Substitutions in a minibinder against an Actinoplanes XRE regulator

The target is a DNA-binding XRE family transcriptional regulator from Actinoplanes.

Target sequence: MTDTAPPHRQVTGDVDGQLIRKLRVEQGFTAATLARKAKPASLQHICDIERGRRKPSPVLLSRIAKALNTTSADLMRTPEAAGVNR

Starting binder sequence: SEEQERMLNQLKELAEEIKKGGEGKKALFRLDNIFGDNYDFFPPEVASRVFSEIMKIDAAKDKLSEKELKKKLLELIDFILKALKEVMANA

All structures and binding effects here are computed predictions, not measurements.

1. Problem: Binder Asp37 forms a salt bridge with target Arg21, and binder Phe51 packs against target Leu43 and Gln44. What consequence do Asp37→Ser and Phe51→Tyr have for binding? Solution: Predicted binding becomes much weaker, with no reliable pose, so the starting design remains the template for the next variant. Losing the charge, adding a ring hydroxyl, or both may be responsible.

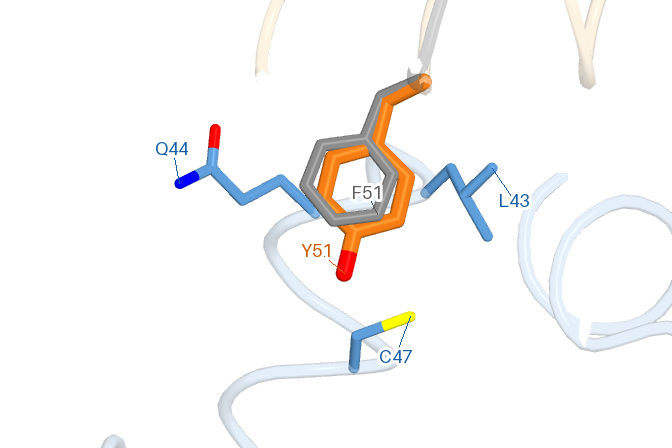
Phe51→Tyr, overlaid on the template's pose, near target Leu43, Gln44 and Cys47, with the old side chain gray, the new orange and target residues blue. In every panel, a dashed line is a polar contact in that particular model; some don't hold up in repeat predictions, and the text doesn't count them.

2. Problem: Binder Phe29 lies against target Val25, Gly28, Phe29 and Thr30, while binder Glu45 has no steady target contact. Would Phe29→Ile with Glu45→Lys help or hurt? Solution: They are predicted to help, and this variant becomes the template. Ile29 keeps the same partners, Lys45 stays clear, and binder Leu28 now reaches target Thr30. A compact hydrophobic side chain may sit better here, though the charge reversal could also contribute.

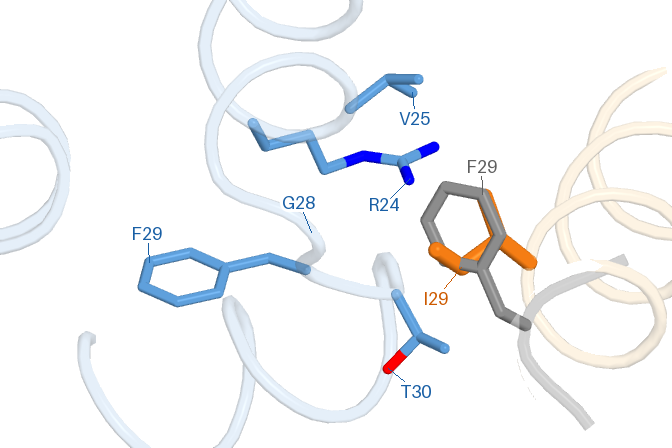
Phe29→Ile beside target Val25, Gly28, Phe29 and Thr30.

3. Problem: Binder Tyr39 packs against and hydrogen-bonds to target Gln44 and Asp48. Binder Lys61 hydrogen-bonds to target Thr33, near the like-charged Arg36. Which binds more strongly, the template or a variant with Tyr39→Gln and Lys61→Tyr? Solution: The template, by a wide predicted margin. Gln39 keeps the hydrogen bonds but stops packing on Asp48, and Tyr61 loses steady contact. Ring packing, the lysine's hydrogen bond, or both probably matter.

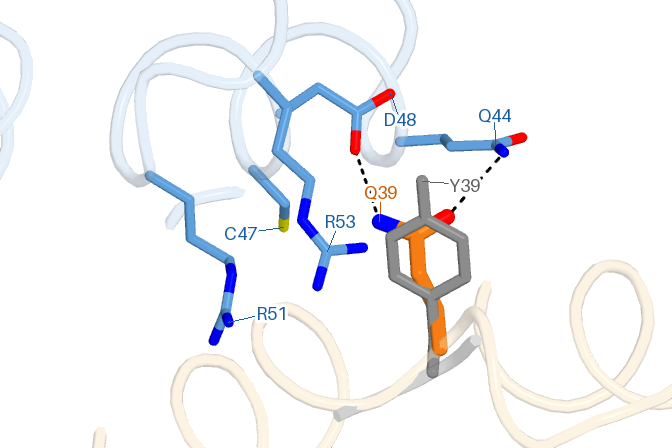
Tyr39→Gln near target Gln44, Asp48 and Arg51.

4. Problem: Binder Asp40 pairs with target Arg51 and Arg53, and binder Phe51 rests on target Leu43 and Gln44. Should Asp40→Glu with Phe51→Tyr be considered a gain-of-binding variant? Solution: No, predicted binding falls steeply and the pose is uncertain. Tyr51 now appears in two poor variants, suggesting that its hydroxyl is unwelcome, although the longer acid may also misfit.

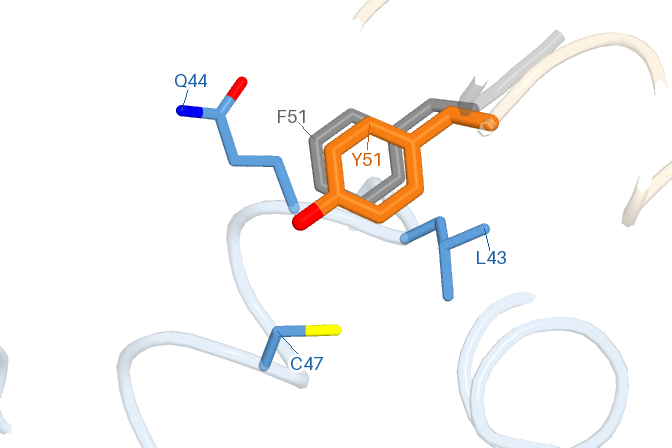
Phe51→Tyr near target Leu43, Gln44 and Cys47.

5. Problem: Binder Asp37 bridges to target Arg21 and hydrogen-bonds through the backbone with Arg51, while binder Asp40 pairs with target Arg51 and Arg53. What do Asp37→Val and Asp40→Asn do to binding? Solution: It becomes far weaker in the prediction, with no dependable pose. Both substitutions remove negative charge facing arginines, a likely cause.

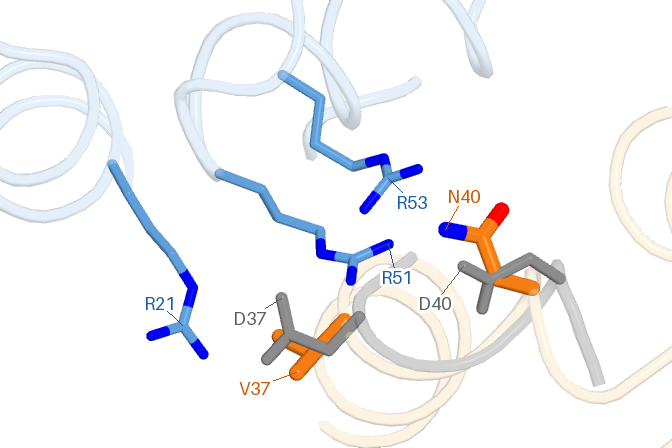
Asp37→Val and Asp40→Asn with target Arg21, Arg51 and Arg53.

6. Problem: Binder Asp37 pairs with target Arg21, whereas binder Ala59 only grazes target Arg36. Would Asp37→Met and Ala59→Ile help or hurt? Solution: They are expected to hurt badly. Met37 packs against Arg21 and Arg51, and Ile59 against Arg36, but the Arg21 salt bridge is gone and binder Met55 leaves target Leu43. Added packing apparently cannot cover these losses.

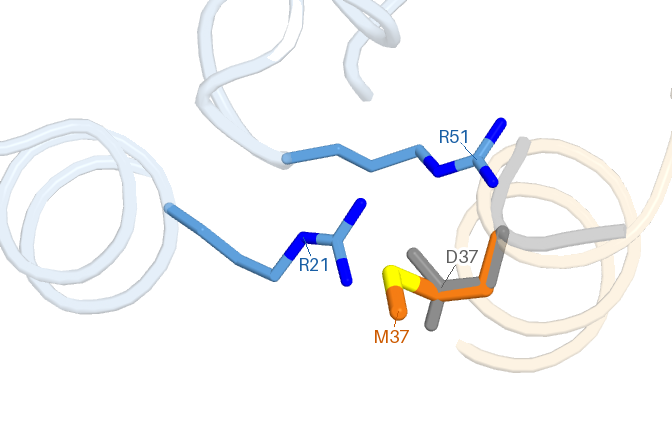
Asp37→Met with target Arg21 and Arg51.

7. Problem: Binder Tyr39 engages target Gln44 and Asp48. Binder Asp58 hydrogen-bonds to target Thr30 and Thr33 and forms a salt bridge with Arg36. How does Tyr39→Ser with Asp58→Asn rank against the template? Solution: The template is predicted to bind much more strongly, and the variant has no convincing pose. Serine probably lacks the ring's reach, and asparagine cannot form the salt bridge. Either could be decisive.

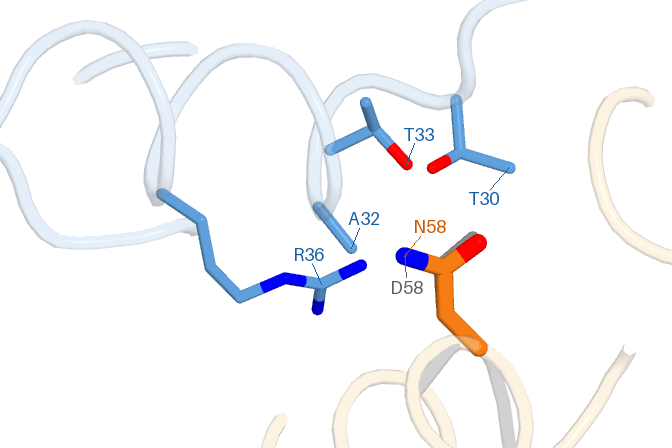
Asp58→Asn, overlaid on the template's pose, with target Thr30, Ala32, Thr33 and Arg36.

8. Problem: Binder Leu28 touches target Thr30, and binder Ile54 touches target Leu43. Does Leu28→Ile with Ile54→Phe gain binding? Solution: No, the computed loss is large, and the binder cannot be placed reliably. Both positions stay hydrophobic, so altered branching or extra bulk may be the trouble.

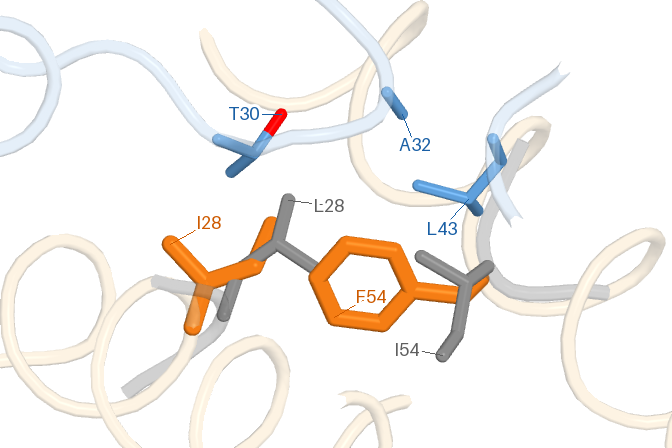
Leu28→Ile and Ile54→Phe with target Thr30, Ala32 and Leu43.

9. Problem: Binder Asn33 hydrogen-bonds to target Arg24 and packs against Arg21, the salt-bridge partner of binder Asp37. What follows for binding from Asn33→Gln and Asp37→Glu? Solution: Modelled binding weakens greatly. Glu37 keeps the salt bridge but loses the backbone hydrogen bond with target Arg51, while Gln33 gives up Arg24 and only brushes Arg21. The arginines seem to prefer shorter partners.

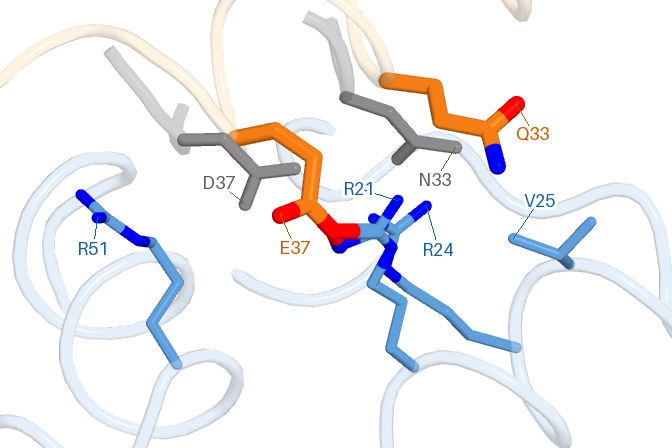
Asn33→Gln and Asp37→Glu with target Arg21, Arg24 and Arg51.

10. Problem: Binder Asp32 packs against target Thr30 and Ala31 and hydrogen-bonds to the backbone of Ala31 and Ala32. Binder Asp78 has no steady target contact. Would Asp32→Val and Asp78→Ser help or hurt? Solution: The prediction is that they help, and both enter the template. Val32 keeps the packing without the hydrogen bonds, and Ser78 stays clear. Valine may be easier to bury than a charged group, though neither substitution is tested alone.

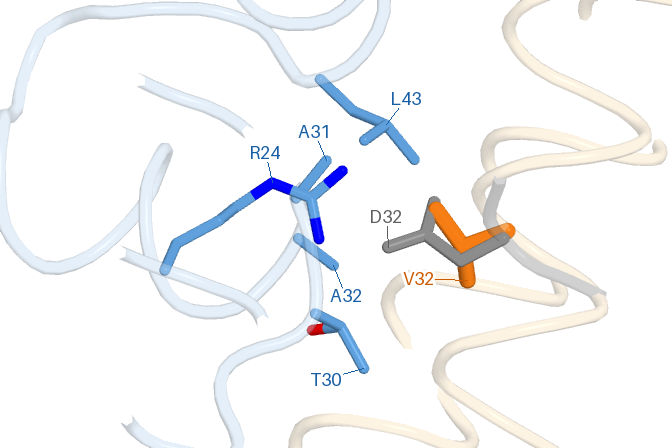
Asp32→Val beside target Thr30, Ala31 and Ala32.

11. Problem: Binder Ile29 covers target Val25, Gly28, Phe29 and Thr30, and binder Ser78 lacks steady target contact. Which binds more strongly, the template or Ile29→Met with Ser78→Glu? Solution: The template, according to the prediction. Met29 touches the same residues and Glu78 stays clear, so their contacts explain little. Methionine's flexibility or the restored negative charge could be a cost.

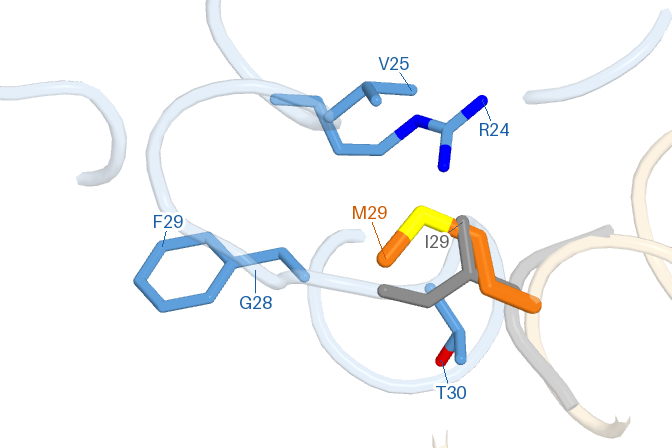
Ile29→Met beside target Val25, Gly28, Phe29 and Thr30.

12. Problem: Binder Asp37 pairs with target Arg21, and binder Tyr39 lies on target Gln44 and Asp48. Is Asp37→Glu with Tyr39→His a gain-of-binding variant? Solution: No, it is predicted to lose heavily. Glu37 retains the salt bridge, and His39 hydrogen-bonds to target Asp48 and Arg51 but no longer to Gln44. The contacts hardly explain so large a loss, though the precise geometry may matter.

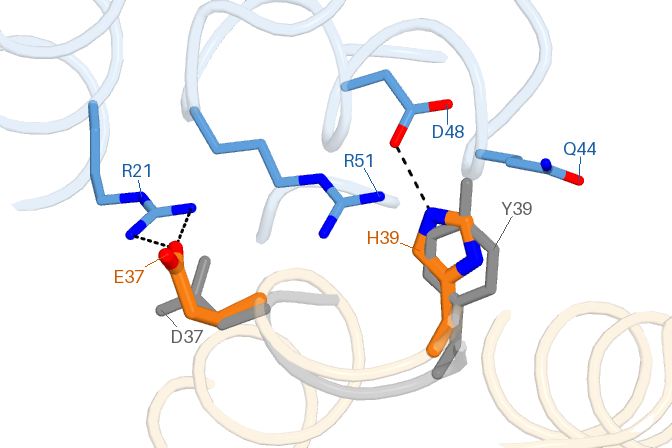
Asp37→Glu and Tyr39→His with target Arg21, Gln44, Asp48 and Arg51.

13. Problem: Binder Asp37 offers its charge to target Arg21, and binder Phe51 its ring to target Leu43 and Gln44. How do Asp37→Ser and Phe51→Trp affect binding? Solution: Predicted binding is far weaker, and no trustworthy pose emerges. Tryptophan may fit poorly, but the missing charge could suffice.

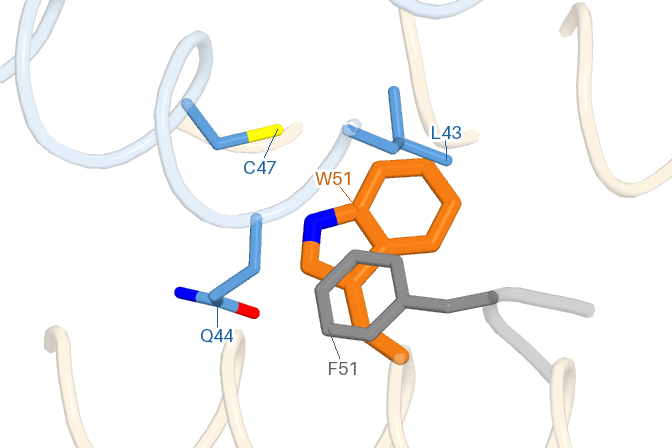
Phe51→Trp near target Leu43, Gln44 and Cys47.

14. Problem: Binder Leu28 and Ile29 both meet target Thr30, and Ile29 also spans target Val25, Gly28 and Phe29. Would Leu28→Pro and Ile29→Met help or hurt? Solution: They hurt severely in the prediction, leaving the pose unresolved. Met29 accompanies a smaller loss in variant 11, so proline probably adds damage by disrupting the binder's second helix.

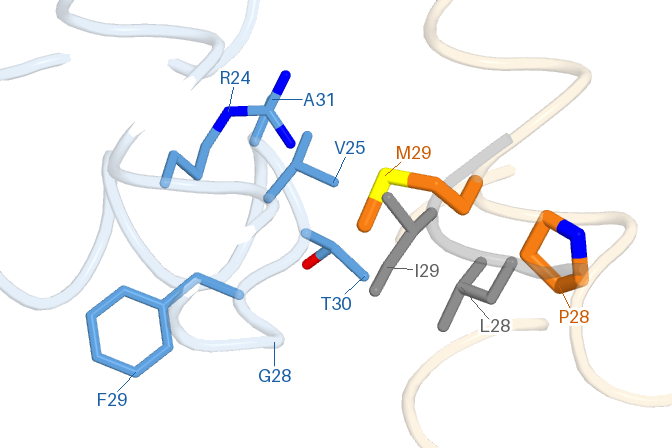
Leu28→Pro and Ile29→Met near target Val25, Gly28, Phe29 and Thr30.

15. Problem: Binder Phe51 sits on target Leu43 and Gln44, and binder Ala59 scarcely reaches target Arg36. Where does Phe51→His with Ala59→Gln rank against the template? Solution: Far below it in predicted binding. His51 keeps both partners and Gln59 packs against Arg36, but binder Ile29 loses target Val25 and Phe29. A polar ring may suit Leu43 poorly, or a larger residue at 59 may displace the binder.

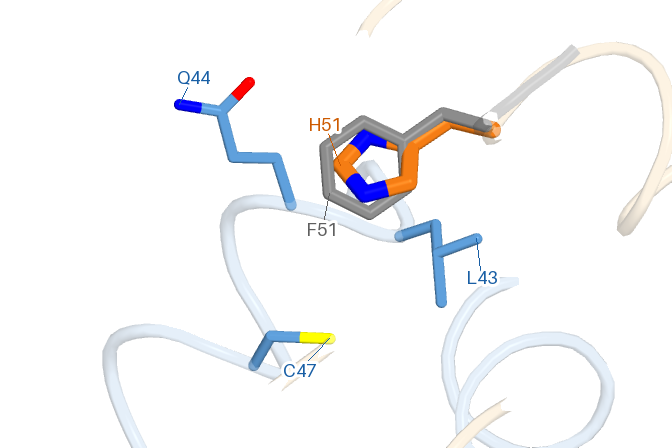
Phe51→His near target Leu43, Gln44 and Cys47.

16. Problem: Binder Ile29 contacts target Val25, Gly28, Phe29 and Thr30, and binder Asp58 engages target Thr30, Ala32, Thr33 and Arg36. Should Ile29→Val with Asp58→Pro count as gaining binding? Solution: No, a large loss is predicted, without a credible pose. Proline removes the polar network and may kink the binder's third helix, masking any effect of valine.

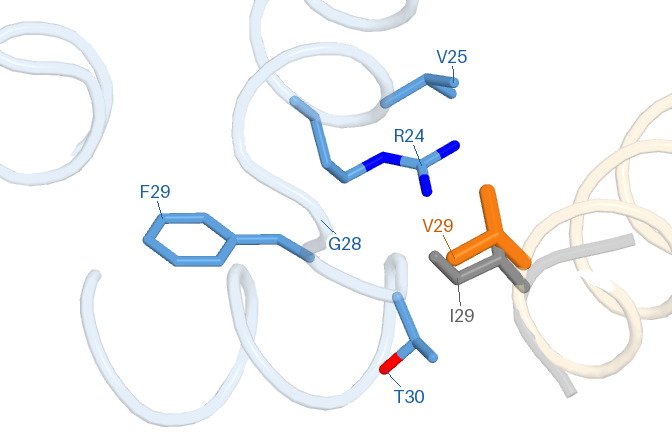
Ile29→Val beside target Val25, Gly28, Phe29 and Thr30.

17. Problem: Binder Gln4 has no steady target contact, while binder Asn33 packs against target Arg21 and hydrogen-bonds to Arg24. What consequence do Gln4→Met and Asn33→Asp have? Solution: Predicted binding becomes stronger, and the template takes both. Asp33 forms a salt bridge with Arg24, binder Asp37 takes over target Arg51 from binder Asp40, and Met4 stays clear. The added charge plausibly outweighs repulsion from nearby target Glu50, though Met4 may contribute indirectly.

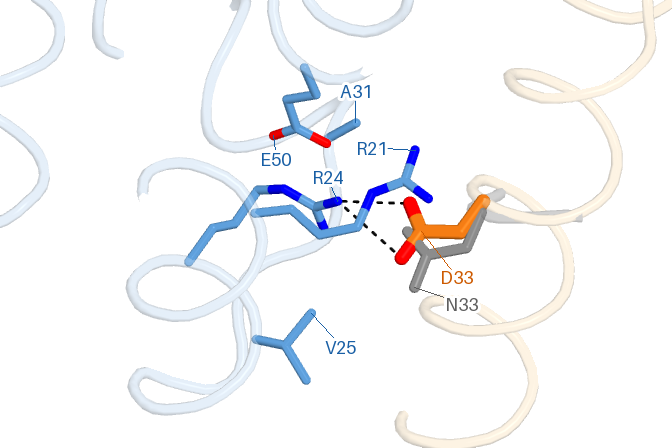
Asn33→Asp with target Arg21, Arg24 and Glu50.

18. Problem: Binder Asp33 pairs with target Arg24, and binder Asp37 with target Arg21 and Arg51. Would Asp33→Ile and Asp37→Phe help or hurt? Solution: They are predicted to hurt greatly, with no reliable pose. Hydrophobic side chains probably leave these arginines without suitable partners.

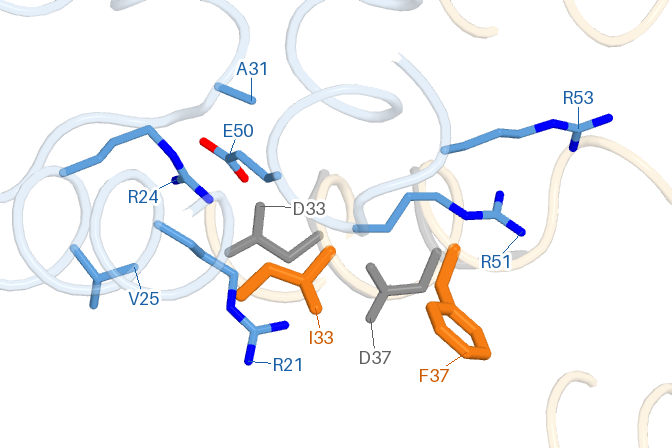
Asp33→Ile and Asp37→Phe with target Arg21, Arg24 and Arg51.

The best design is variant 17, carrying Gln4→Met, Phe29→Ile, Asp32→Val, Asn33→Asp, Glu45→Lys and Asp78→Ser. It is predicted to bind far better than the starting design, with a confidently modelled interface.

Final binder sequence: SEEMERMLNQLKELAEEIKKGGEGKKALIRLVDIFGDNYDFFPPKVASRVFSEIMKIDAAKDKLSEKELKKKLLELISFILKALKEVMANA

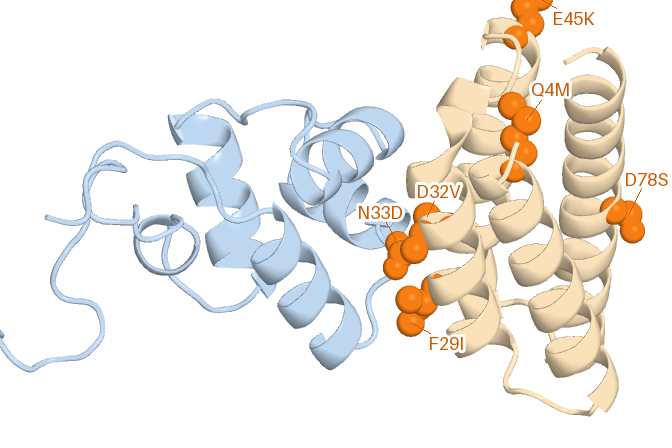
The final complex, with the target pale blue, the binder pale orange and side chains that differ from the start as orange spheres.

What does this target want? The predictions favor short acidic side chains facing its arginines: binder Asp33 at target Arg24, Asp37 at Arg21 and Arg51, and Asp58 at Arg36, where it also hydrogen-bonds to target Thr30 and Thr33. They favor aliphatic binder Leu28, Ile29 and Val32 along target Gly28 through Ala31, and hydrophobic binder Phe51, Ile54 and Met55 around target Leu43. They also favor keeping binder Tyr39 against target Gln44 and Asp48, and binder Lys61 beside target Thr33.

In the binder, the predictions argue against neutralizing or lengthening the interface acids, replacing the rings at 39 and 51, enlarging 54 or 59, and placing proline in the contacting helices. Because every variant pairs two substitutions, each preference for a single position remains an inference.